# Side-chain swaps in an antibody against a LytTR domain

The target is a LytTR family DNA-binding domain from a Eubacteriales transcriptional regulator. Its site consists of a protruding loop, the surrounding strands and a short helical stretch.

Target sequence: MVENNVESVRENDRYLEAIINRKKRTIPIASIEYVESRGRKIVLHLGCGEMTFYSKISEIEEKLVNNGFVRVHQSFMVRMADISKISRTAIKCGKIEVPVSRRYYGELRKILE

Starting antibody Fv: VH: QVQLVQSGAEVKKPGSSVKVSCKASGYDFTSNSLHWVRQAPGQGLEWMGWIRPRFGTPQYNEKFKGRVTITADKSTSTAYMELSSLRSEDTAVYYCARVTDMTIYWGQGTTVTVSS VL: DIQMTQSPSSLSASVGDRVTITCKASQNNYGLVAWYQQKPGKAPKSLISSFGDLQSGVPSRFSGSGSGTDFTLTISSLQPEDFATYFCQQSYGRTLTFGQGTKVEIK

Folding the sequences together gives this model.
């Protein structure tokens, strides 16, 4: 019998640090559904809520790639476990659909087979 | 100045529909989710649903599924909530609400009274 | 969906009293609970953000705390302008949910 509950809890406690409203905040990575970049800002989508801060998606990618996220577009990262459908132009994740760029499509196909 | 300005009060008969507007200003309308929350007299707050104006796809509280339609018009920075097949228990103040950094910023409310 | 159960539903208190209002989440919401004050005929007003920060113009007698799934709003010394209804809110997950509200009345 695999004893998963202690390890799962510790994985869910990993955090992303960001400056929001001039203070350093910690955001549990488990609470993030998908990531969007808009100009100089990152938007973390946490279900029906979101958090916004200045950063580059490449910096967020460095922190999230080993936490179940995959880059799907120059402006989007999604949680792999939530992906239900992929096409050449879009990916369906839970209740949303985000664009997929050509650069990322090939690797996404491999990950999802 | 961030503002959410809602349309005026309405008196409706049972069985009809109401469409409430919420005009946003002072921020990028597509940057945040926009929610509809109602409050019956003397009661608590009841979440009805939300939309991301950037994507145009709404999500609804199952209680209202089939009767509520939430839309957004990016060109006018205006969200709409339409509730059909009105009943007397739909009498309430209806709020639009901007959610940013997990905190709600409320419109002024729109009173809808359903009476025969 | 995460349910928020707020207690008490009402309380009577005197100016100067310490008031404590609690909300319990039905499951882990990662501590992301905000608090609002509502006076009759008005839209709710944000008191404490989901990050636990006092909102602009809110007196320091208001504070929020939480552990696990239990969250508390405290008014350290109740003032006449604090007689209102208070409620918690969380937005983690698919729904935006609220506590049922606590009416604070003058004794």
């Amino acid at each position: 019998m695999v004893e998963n509950n202690v390890e799962s809890v510790r994985e869910n406690d990993r955090y992303l640090e960001a400056i929001i409203n001039r203070k350093k905040r910690t955001i549990p990575i488990a609470s993030i559904e998908y990531v969007e970049s808009r100009g100089r800002k990152i938007v973390l989508h946490l279900g029906c809520g979101e958090m916004t801060f200045y950063s580059k998606i490449s910096e967020i990618e460095e922190k999230l790639v080993n936490n179940g996220f995959v880059r799907v577009h120059q402006s989007f990262m999604v949680r792999m476990a939530d992906i239900s459908k992929i096409s050449r132009t879009a990916i369906k994740c839970g209740k949303i659909e985000v664009p997929v760029s050509r650069r990322y499509y090939g690797e996404l196909r491999k990950i999802l087979e | 100045q961030v503002q959410l300005v809602q349309s005026g009060a309405e008196v409706k008969k049972p069985g009809s529909s109401v469409k409430v507007s919420c005009k946003a200003s002072g921020y990028d309308f597509t940057s945040n989710s926009l929610h509809w929350v109602r409050q019956a007299p003397g009661q608590g707050l009841e979440w009805m649903g939300w939309i991301r104006p950037r994507f145009g796809t709404p999500q609804y509280n199952e209680k209202f599924k089939g009767r509520v339609t939430i839309t957004a018009d990016k060109s006018t920075s205006t969200a709409y909530m339409e509730l059909s097949s009105l009943r007397s228990e739909d009498t309430a103040v209806y709020y639009c609400a901007r959610v940013t950094d997990m905190t709600i910023y409320w419109g002024q409310g729109t009173t809808v009274t359903v009476s025969s | 969906d995460i349910q928020m159960t707020q207690s008490p539903s009402s309380l009577s208190a005197s100016v100067g009293d310490r008031v404590t209002i609690t909300c319990k989440a039905s499951q882990n919401n990662y501590g992301l609970v905000a608090w609002y004050q509502q006076k009759p005929g008005k839209a709710p007003k944000s008191l404490i953000s989901s990050f636990g920060d006092l909102q602009s113009g809110v007196p320091s007698r208001f504070s929020g705390s939480g552990s696990g799934t239990d969250f508390t709003l405290t008014i350290s010394s109740l003032q006449p302008e604090d007689f209102a209804t208070y409620f918690c809110q969380q937005s983690y997950g698919r729904t935006l949910t609220f506590g049922q509200g606590t009416k604070v009345e003058i004794k």

Binder residues are marked HC (heavy chain) or LC (light chain), and unmarked residues are the target's. Numbering is sequential along each chain. The structures are predicted, and the binding outcomes are computed from them rather than measured.

The starting antibody surrounds the Leu46–Gly49 loop and reaches charged residues on either side. Each design is compared with the baseline, the best design so far.

## LC Leu96→Val

Predicted binding is weaker after this CDR-L3 swap. Both side chains only graze Cys48, but HC Met102 and LC Leu32 lose their packing against Met51. The longer leucine may support its neighbours, and it stays.

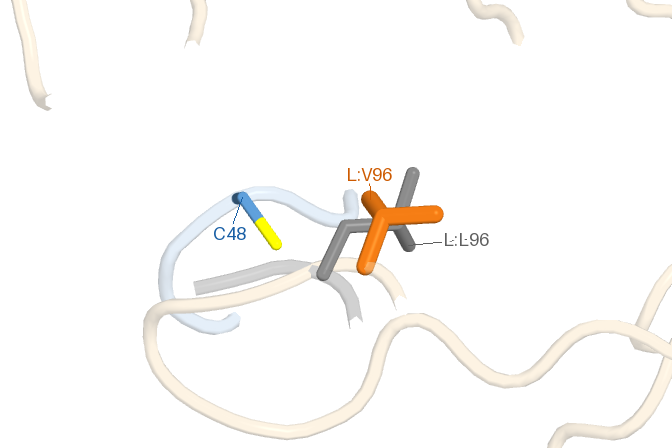
LC Leu96→Val beside Cys48, with the old side chain gray, the new one orange and target residues blue. The close-ups each come from a single predicted structure, whose polar contacts are dashed; the description keeps to bonds found in a majority of the models.

## HC Phe55→Tyr/LC Leu32→Phe

This pair gives stronger predicted binding and becomes the baseline. In CDR-H2, HC Tyr55 trades packing on Phe76 for a hydrogen bond to Glu36. In CDR-L1, the broader LC Phe32 reaches Pro28 as well as Met51. Either the added hydroxyl or the added nonpolar surface could be responsible.

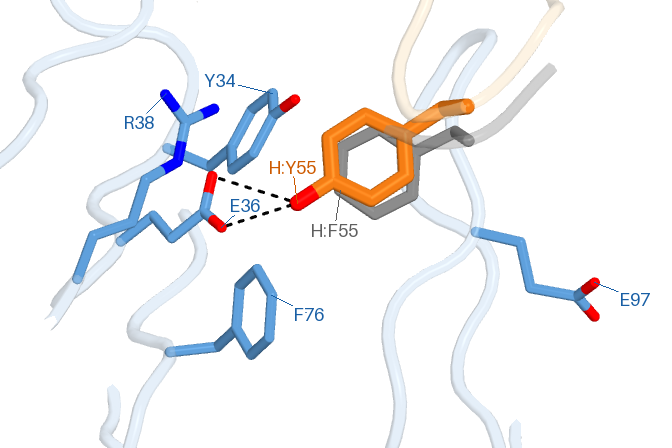
HC Phe55→Tyr among Tyr34, Glu36, Arg38, Phe76 and Glu97.

## HC Met102→Val

Valine in this CDR-H3 position weakens predicted binding. Methionine lies against Leu46, Gly49 and Met51, whereas the short, branched valine makes no lasting contact. Reach seems to matter here, so methionine is kept.

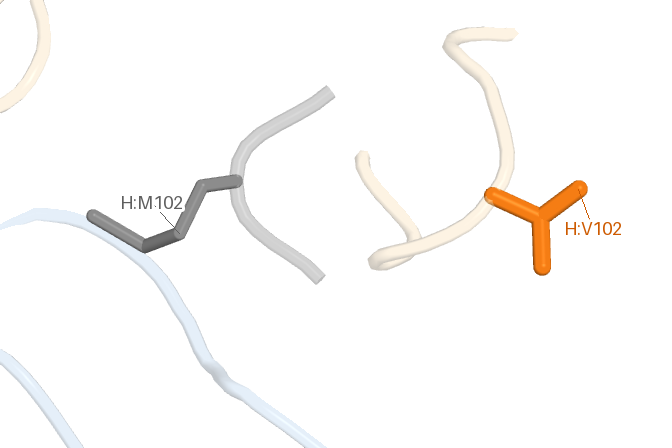
HC Met102→Val, with the old binder laid onto the new pose and no target residue close enough to draw.

## HC Ser31→His/HC Ser33→His

With two histidines in CDR-H1, predicted binding is stronger, and both are carried forward. HC His31 rests against Arg38, which serine only brushed. HC His33 still hydrogen-bonds to Glu50, adds a bond to the Gly47 backbone and covers Cys48 and Gly49. The polar rings plausibly fill space that the serines left empty, though their separate contributions are unknown.

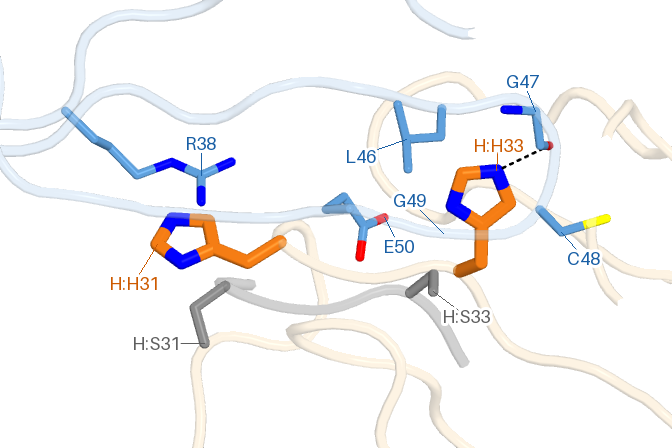
HC Ser31→His/HC Ser33→His with Arg38 and the Leu46–Glu50 stretch.

## HC Arg54→Asp/LC Gly93→Leu

Predicted binding becomes much weaker, and the baseline stands. CDR-H2 loses the salt bridge from HC Arg54 to Glu36, and aspartate, which shares that glutamate's charge, finds no partner. In CDR-L3, LC Leu93 keeps glycine's backbone bond to Cys48 but adds no contact. The lost bridge is the more visible suspect.

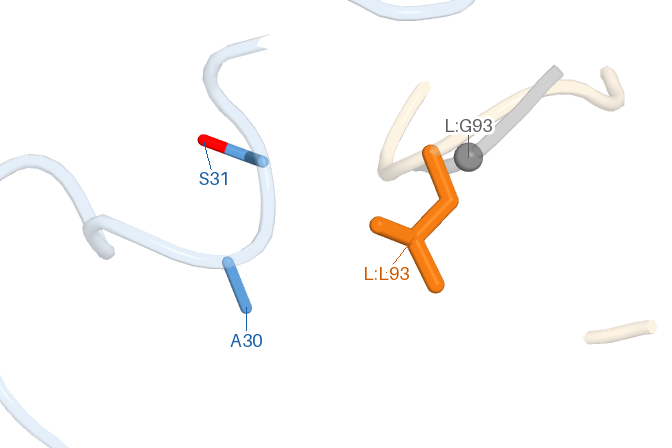
LC Gly93→Leu near Ala30 and Ser31.

## HC Arg54→Ala/HC Val99→Tyr

The outcome is weaker predicted binding, so the pair is dropped. In CDR-H3, HC Tyr99 packs against Cys48 and Gly49, which valine scarcely reached. Alanine, however, cannot bridge to Glu36, and that loss may outweigh the new packing.

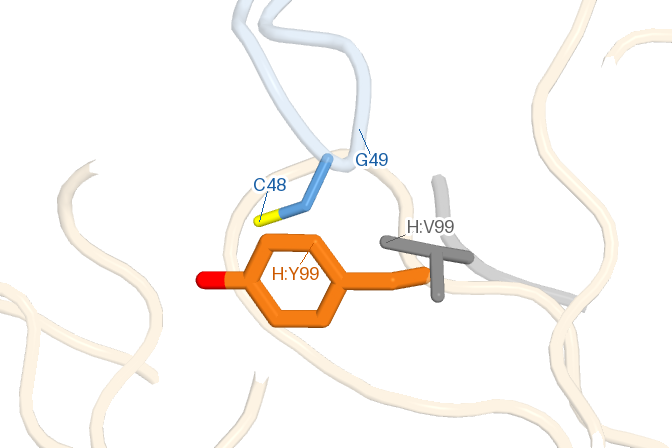
HC Val99→Tyr beside Cys48 and Gly49.

## HC Arg54→Leu/LC Arg94→Gln

These swaps leave predicted binding far weaker and are discarded. Two salt bridges disappear: HC Arg54 to Glu36 and, in CDR-L3, LC Arg94 to Glu33. Leucine holds no contact, and glutamine merely skims Gly47 and Cys48. Neutral side chains appear to suit these acidic partners poorly.

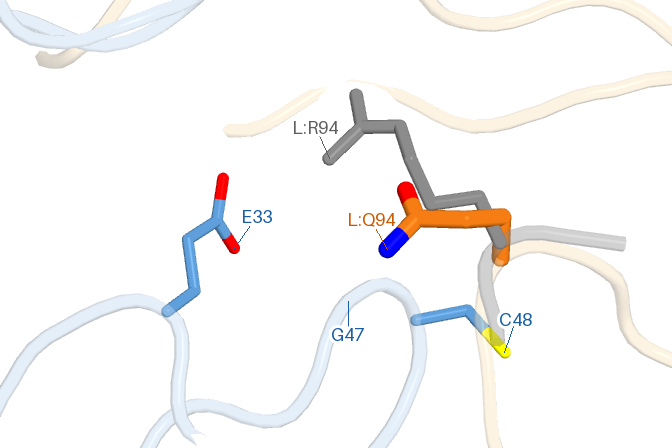
LC Arg94→Gln near Glu33, Gly47 and Cys48.

## LC Phe32→Tyr/LC Arg94→Gln

Binding is predicted to be weaker than the baseline's, and neither swap is kept. LC Tyr32 gains a hydrogen bond to Ser31 and stays on Leu46, but leaves Pro28. Glutamine again forfeits the Glu33 bridge. Either loss could outweigh the new bond.

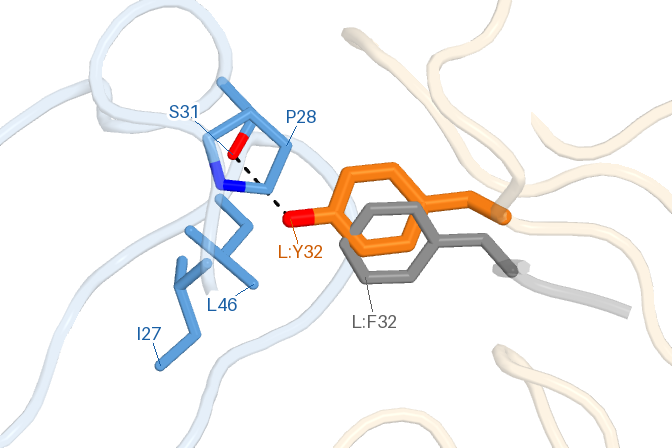
LC Phe32→Tyr among Ile27, Pro28, Ser31 and Leu46.

## LC Tyr30→Glu

Much weaker predicted binding follows this CDR-L1 swap, so tyrosine remains. Glutamate still touches Pro28, while LC Phe51 loses a backbone bond to Arg25. These contacts hardly explain so large a change. Possibly an aromatic face suits the proline ring much better than a carboxylate, which is costly to shield from water.

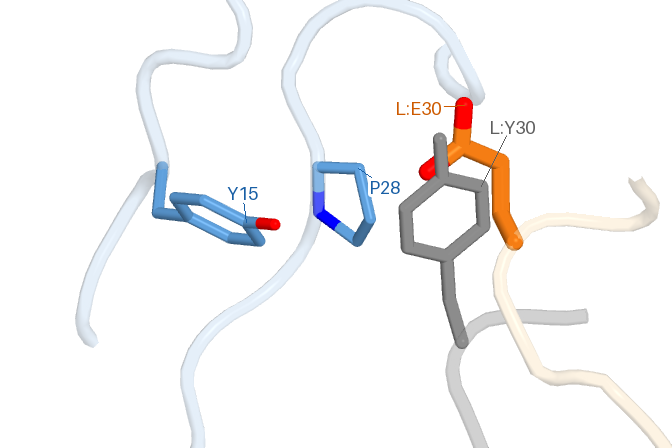
LC Tyr30→Glu beside Tyr15 and Pro28.

## HC Asp101→Phe/LC Gly93→Arg

Together these make predicted binding far weaker, and both are set aside. In CDR-H3, phenylalanine packs broadly from Leu46 to Met51 but gives up aspartate's hydrogen bonds to Glu50 and Thr52. LC Arg93 keeps the Cys48 bond and adds one to the Ala30 backbone, yet brings positive charge near Arg79. Lost polar bonds, repulsion or both may cancel the gains.

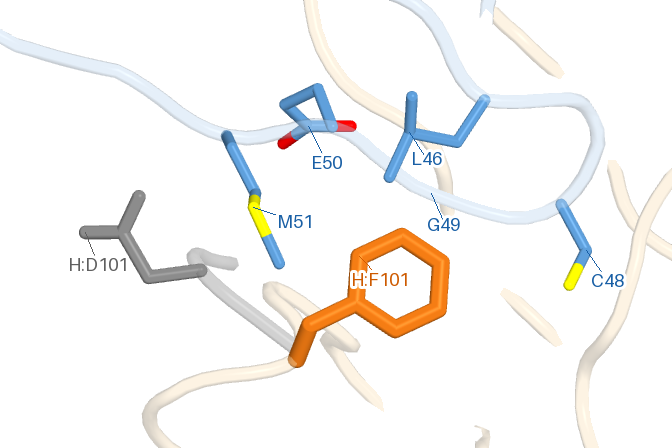
HC Asp101→Phe with Leu46 and Cys48–Met51, the old binder laid onto the new pose.

## LC Asp53→Glu/LC Leu96→Arg

Predicted binding is much weaker, and the baseline is retained. No reliable bound arrangement emerges, so the new contacts are unknown. In the baseline, LC Asp53 in CDR-L2 engages Asn21, Lys23 and Arg25, and LC Leu96 touches Cys48. A longer acid might misalign that network, or arginine might disrupt the nonpolar contact.

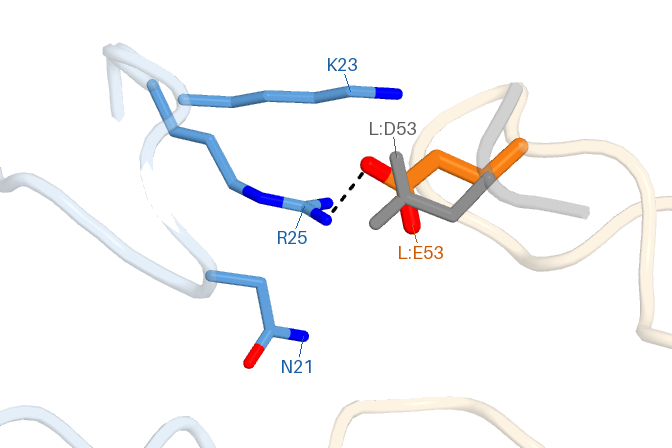
LC Asp53→Glu near Asn21, Lys23 and Arg25.

## HC Arg52→Pro/HC Tyr55→Gln

This CDR-H2 pair yields weaker predicted binding and is not adopted. Proline gives up arginine's salt bridge to Glu33 and its bond to the Leu46 backbone. Glutamine loses the hold that tyrosine has on Ile96 and Glu97 in this baseline. Both losses probably loosen this side of the interface.

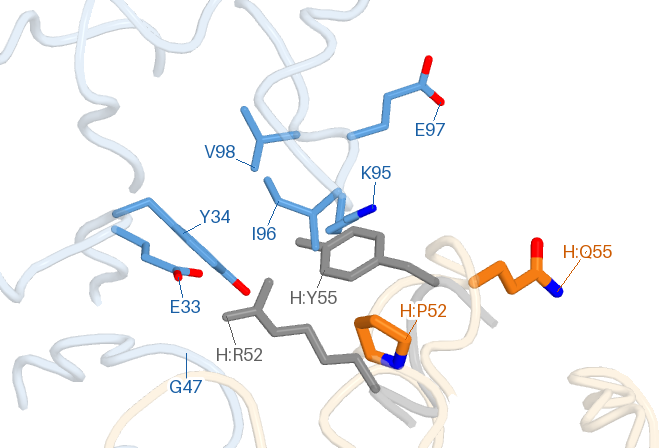
HC Arg52→Pro/HC Tyr55→Gln near Glu33, Tyr34, Gly47 and Lys95–Val98.

## HC Val99→Tyr

On its own, this swap makes predicted binding stronger and sets a new baseline. The ring lies against Gly49, whose lack of a side chain presumably lets it approach closely. The gain comes despite HC Asp101 losing two hydrogen bonds. It also points to HC Arg54→Ala as the cause of the earlier pair's decline.

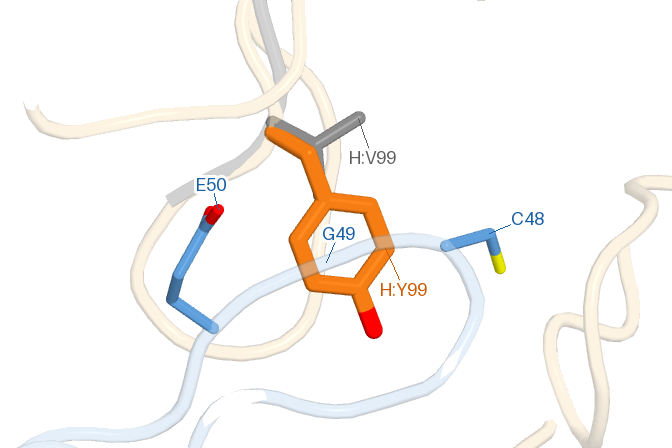
HC Val99→Tyr beside Cys48, Gly49 and Glu50.

## HC Tyr99→Val/LC Tyr92→Leu

Replacing both tyrosines makes predicted binding much weaker, so both stay. Valine surrenders the Gly49 packing, undoing the previous gain. In CDR-L3, LC Leu92 touches Pro28 where tyrosine lay against Ser31. That shift may add to the cost, but it is not tested alone.

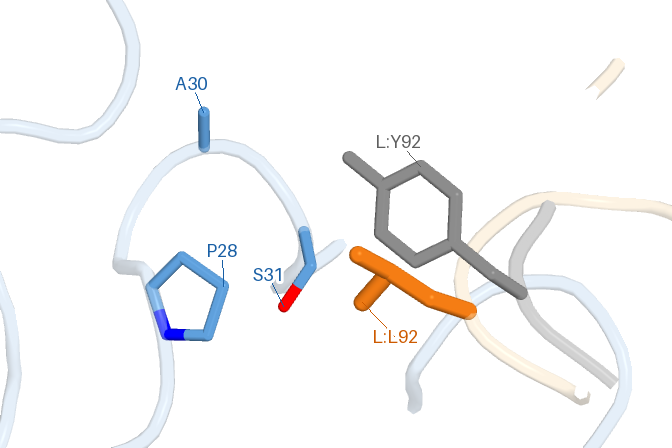
LC Tyr92→Leu near Pro28, Ala30 and Ser31.

## HC Arg52→Trp/LC Leu96→Ile

Weaker predicted binding rules out this pair. Tryptophan packs against Tyr34 and His45, and isoleucine meets Cys48 more closely than leucine does. The Glu33 bridge from HC Arg52 is lost, however, as it was with proline. Charge may matter more than bulk there, although the isoleucine could share the blame.

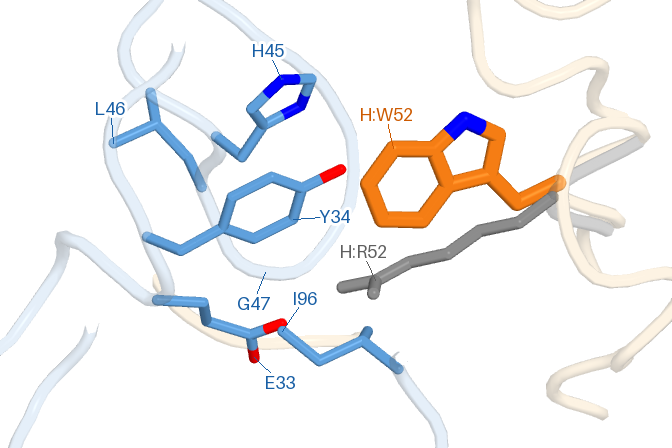
HC Arg52→Trp among Glu33, Tyr34, His45, Leu46, Gly47 and Ile96.

## HC Arg54→Lys/HC Tyr99→Phe

Though chemically conservative, these swaps give far weaker predicted binding and are dropped. Phenylalanine still covers Gly49 and also touches Cys48. Lysine keeps the positive charge but fails to engage Glu36, suggesting that arginine's reach and forked tip matter. A role for the missing tyrosine hydroxyl cannot be excluded.

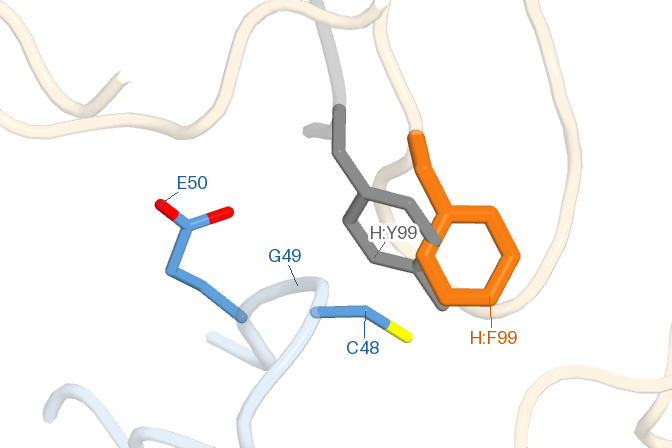
HC Tyr99→Phe beside Cys48, Gly49 and Glu50.

## The resulting antibody

The best design carries HC Ser31→His/HC Ser33→His/HC Phe55→Tyr/HC Val99→Tyr/LC Leu32→Phe. Its predicted binding is far stronger than the starting antibody's, and its interface is modelled with confidence.

Final sequence: VH: QVQLVQSGAEVKKPGSSVKVSCKASGYDFTHNHLHWVRQAPGQGLEWMGWIRPRYGTPQYNEKFKGRVTITADKSTSTAYMELSSLRSEDTAVYYCARYTDMTIYWGQGTTVTVSS VL: DIQMTQSPSSLSASVGDRVTITCKASQNNYGFVAWYQQKPGKAPKSLISSFGDLQSGVPSRFSGSGSGTDFTLTISSLQPEDFATYFCQQSYGRTLTFGQGTKVEIK

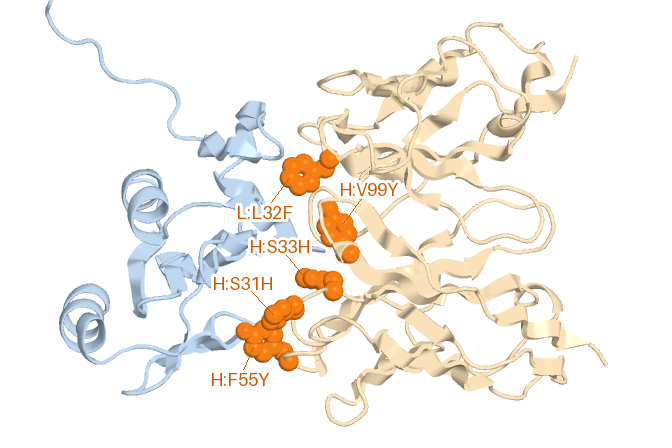
The final complex, with the target pale blue, the binder pale orange and the changed side chains as orange spheres.

## What the target wants from a binder

The predictions favor enclosing the Leu46–Met51 stretch with rings and long nonpolar side chains: HC His33, HC Tyr99, HC Met102 and LC Phe32. HC His35 and LC Gly93 hydrogen-bond to the Cys48 backbone, with HC Trp50 and LC Leu96 alongside that residue. At the edges, the favored design sets rings against the surface, with LC Tyr30 on Pro28, LC Tyr92 on Ser31, HC His31 on Arg38 and HC Tyr55 on Ile96 and Glu97.

The models also favor matched charges: HC Arg54 for Glu36, HC Arg52 and LC Arg94 for Glu33, and LC Asp53 for Arg25. Every design that replaces one of these has weaker predicted binding, though always with a second swap present.

The predictions argue against shortening HC Met102 or LC Leu96, placing an acid at LC position 30, or trading a salt bridge for extra packing. More tentatively, they discourage enlarging LC Gly93 or making HC Asp101 nonpolar.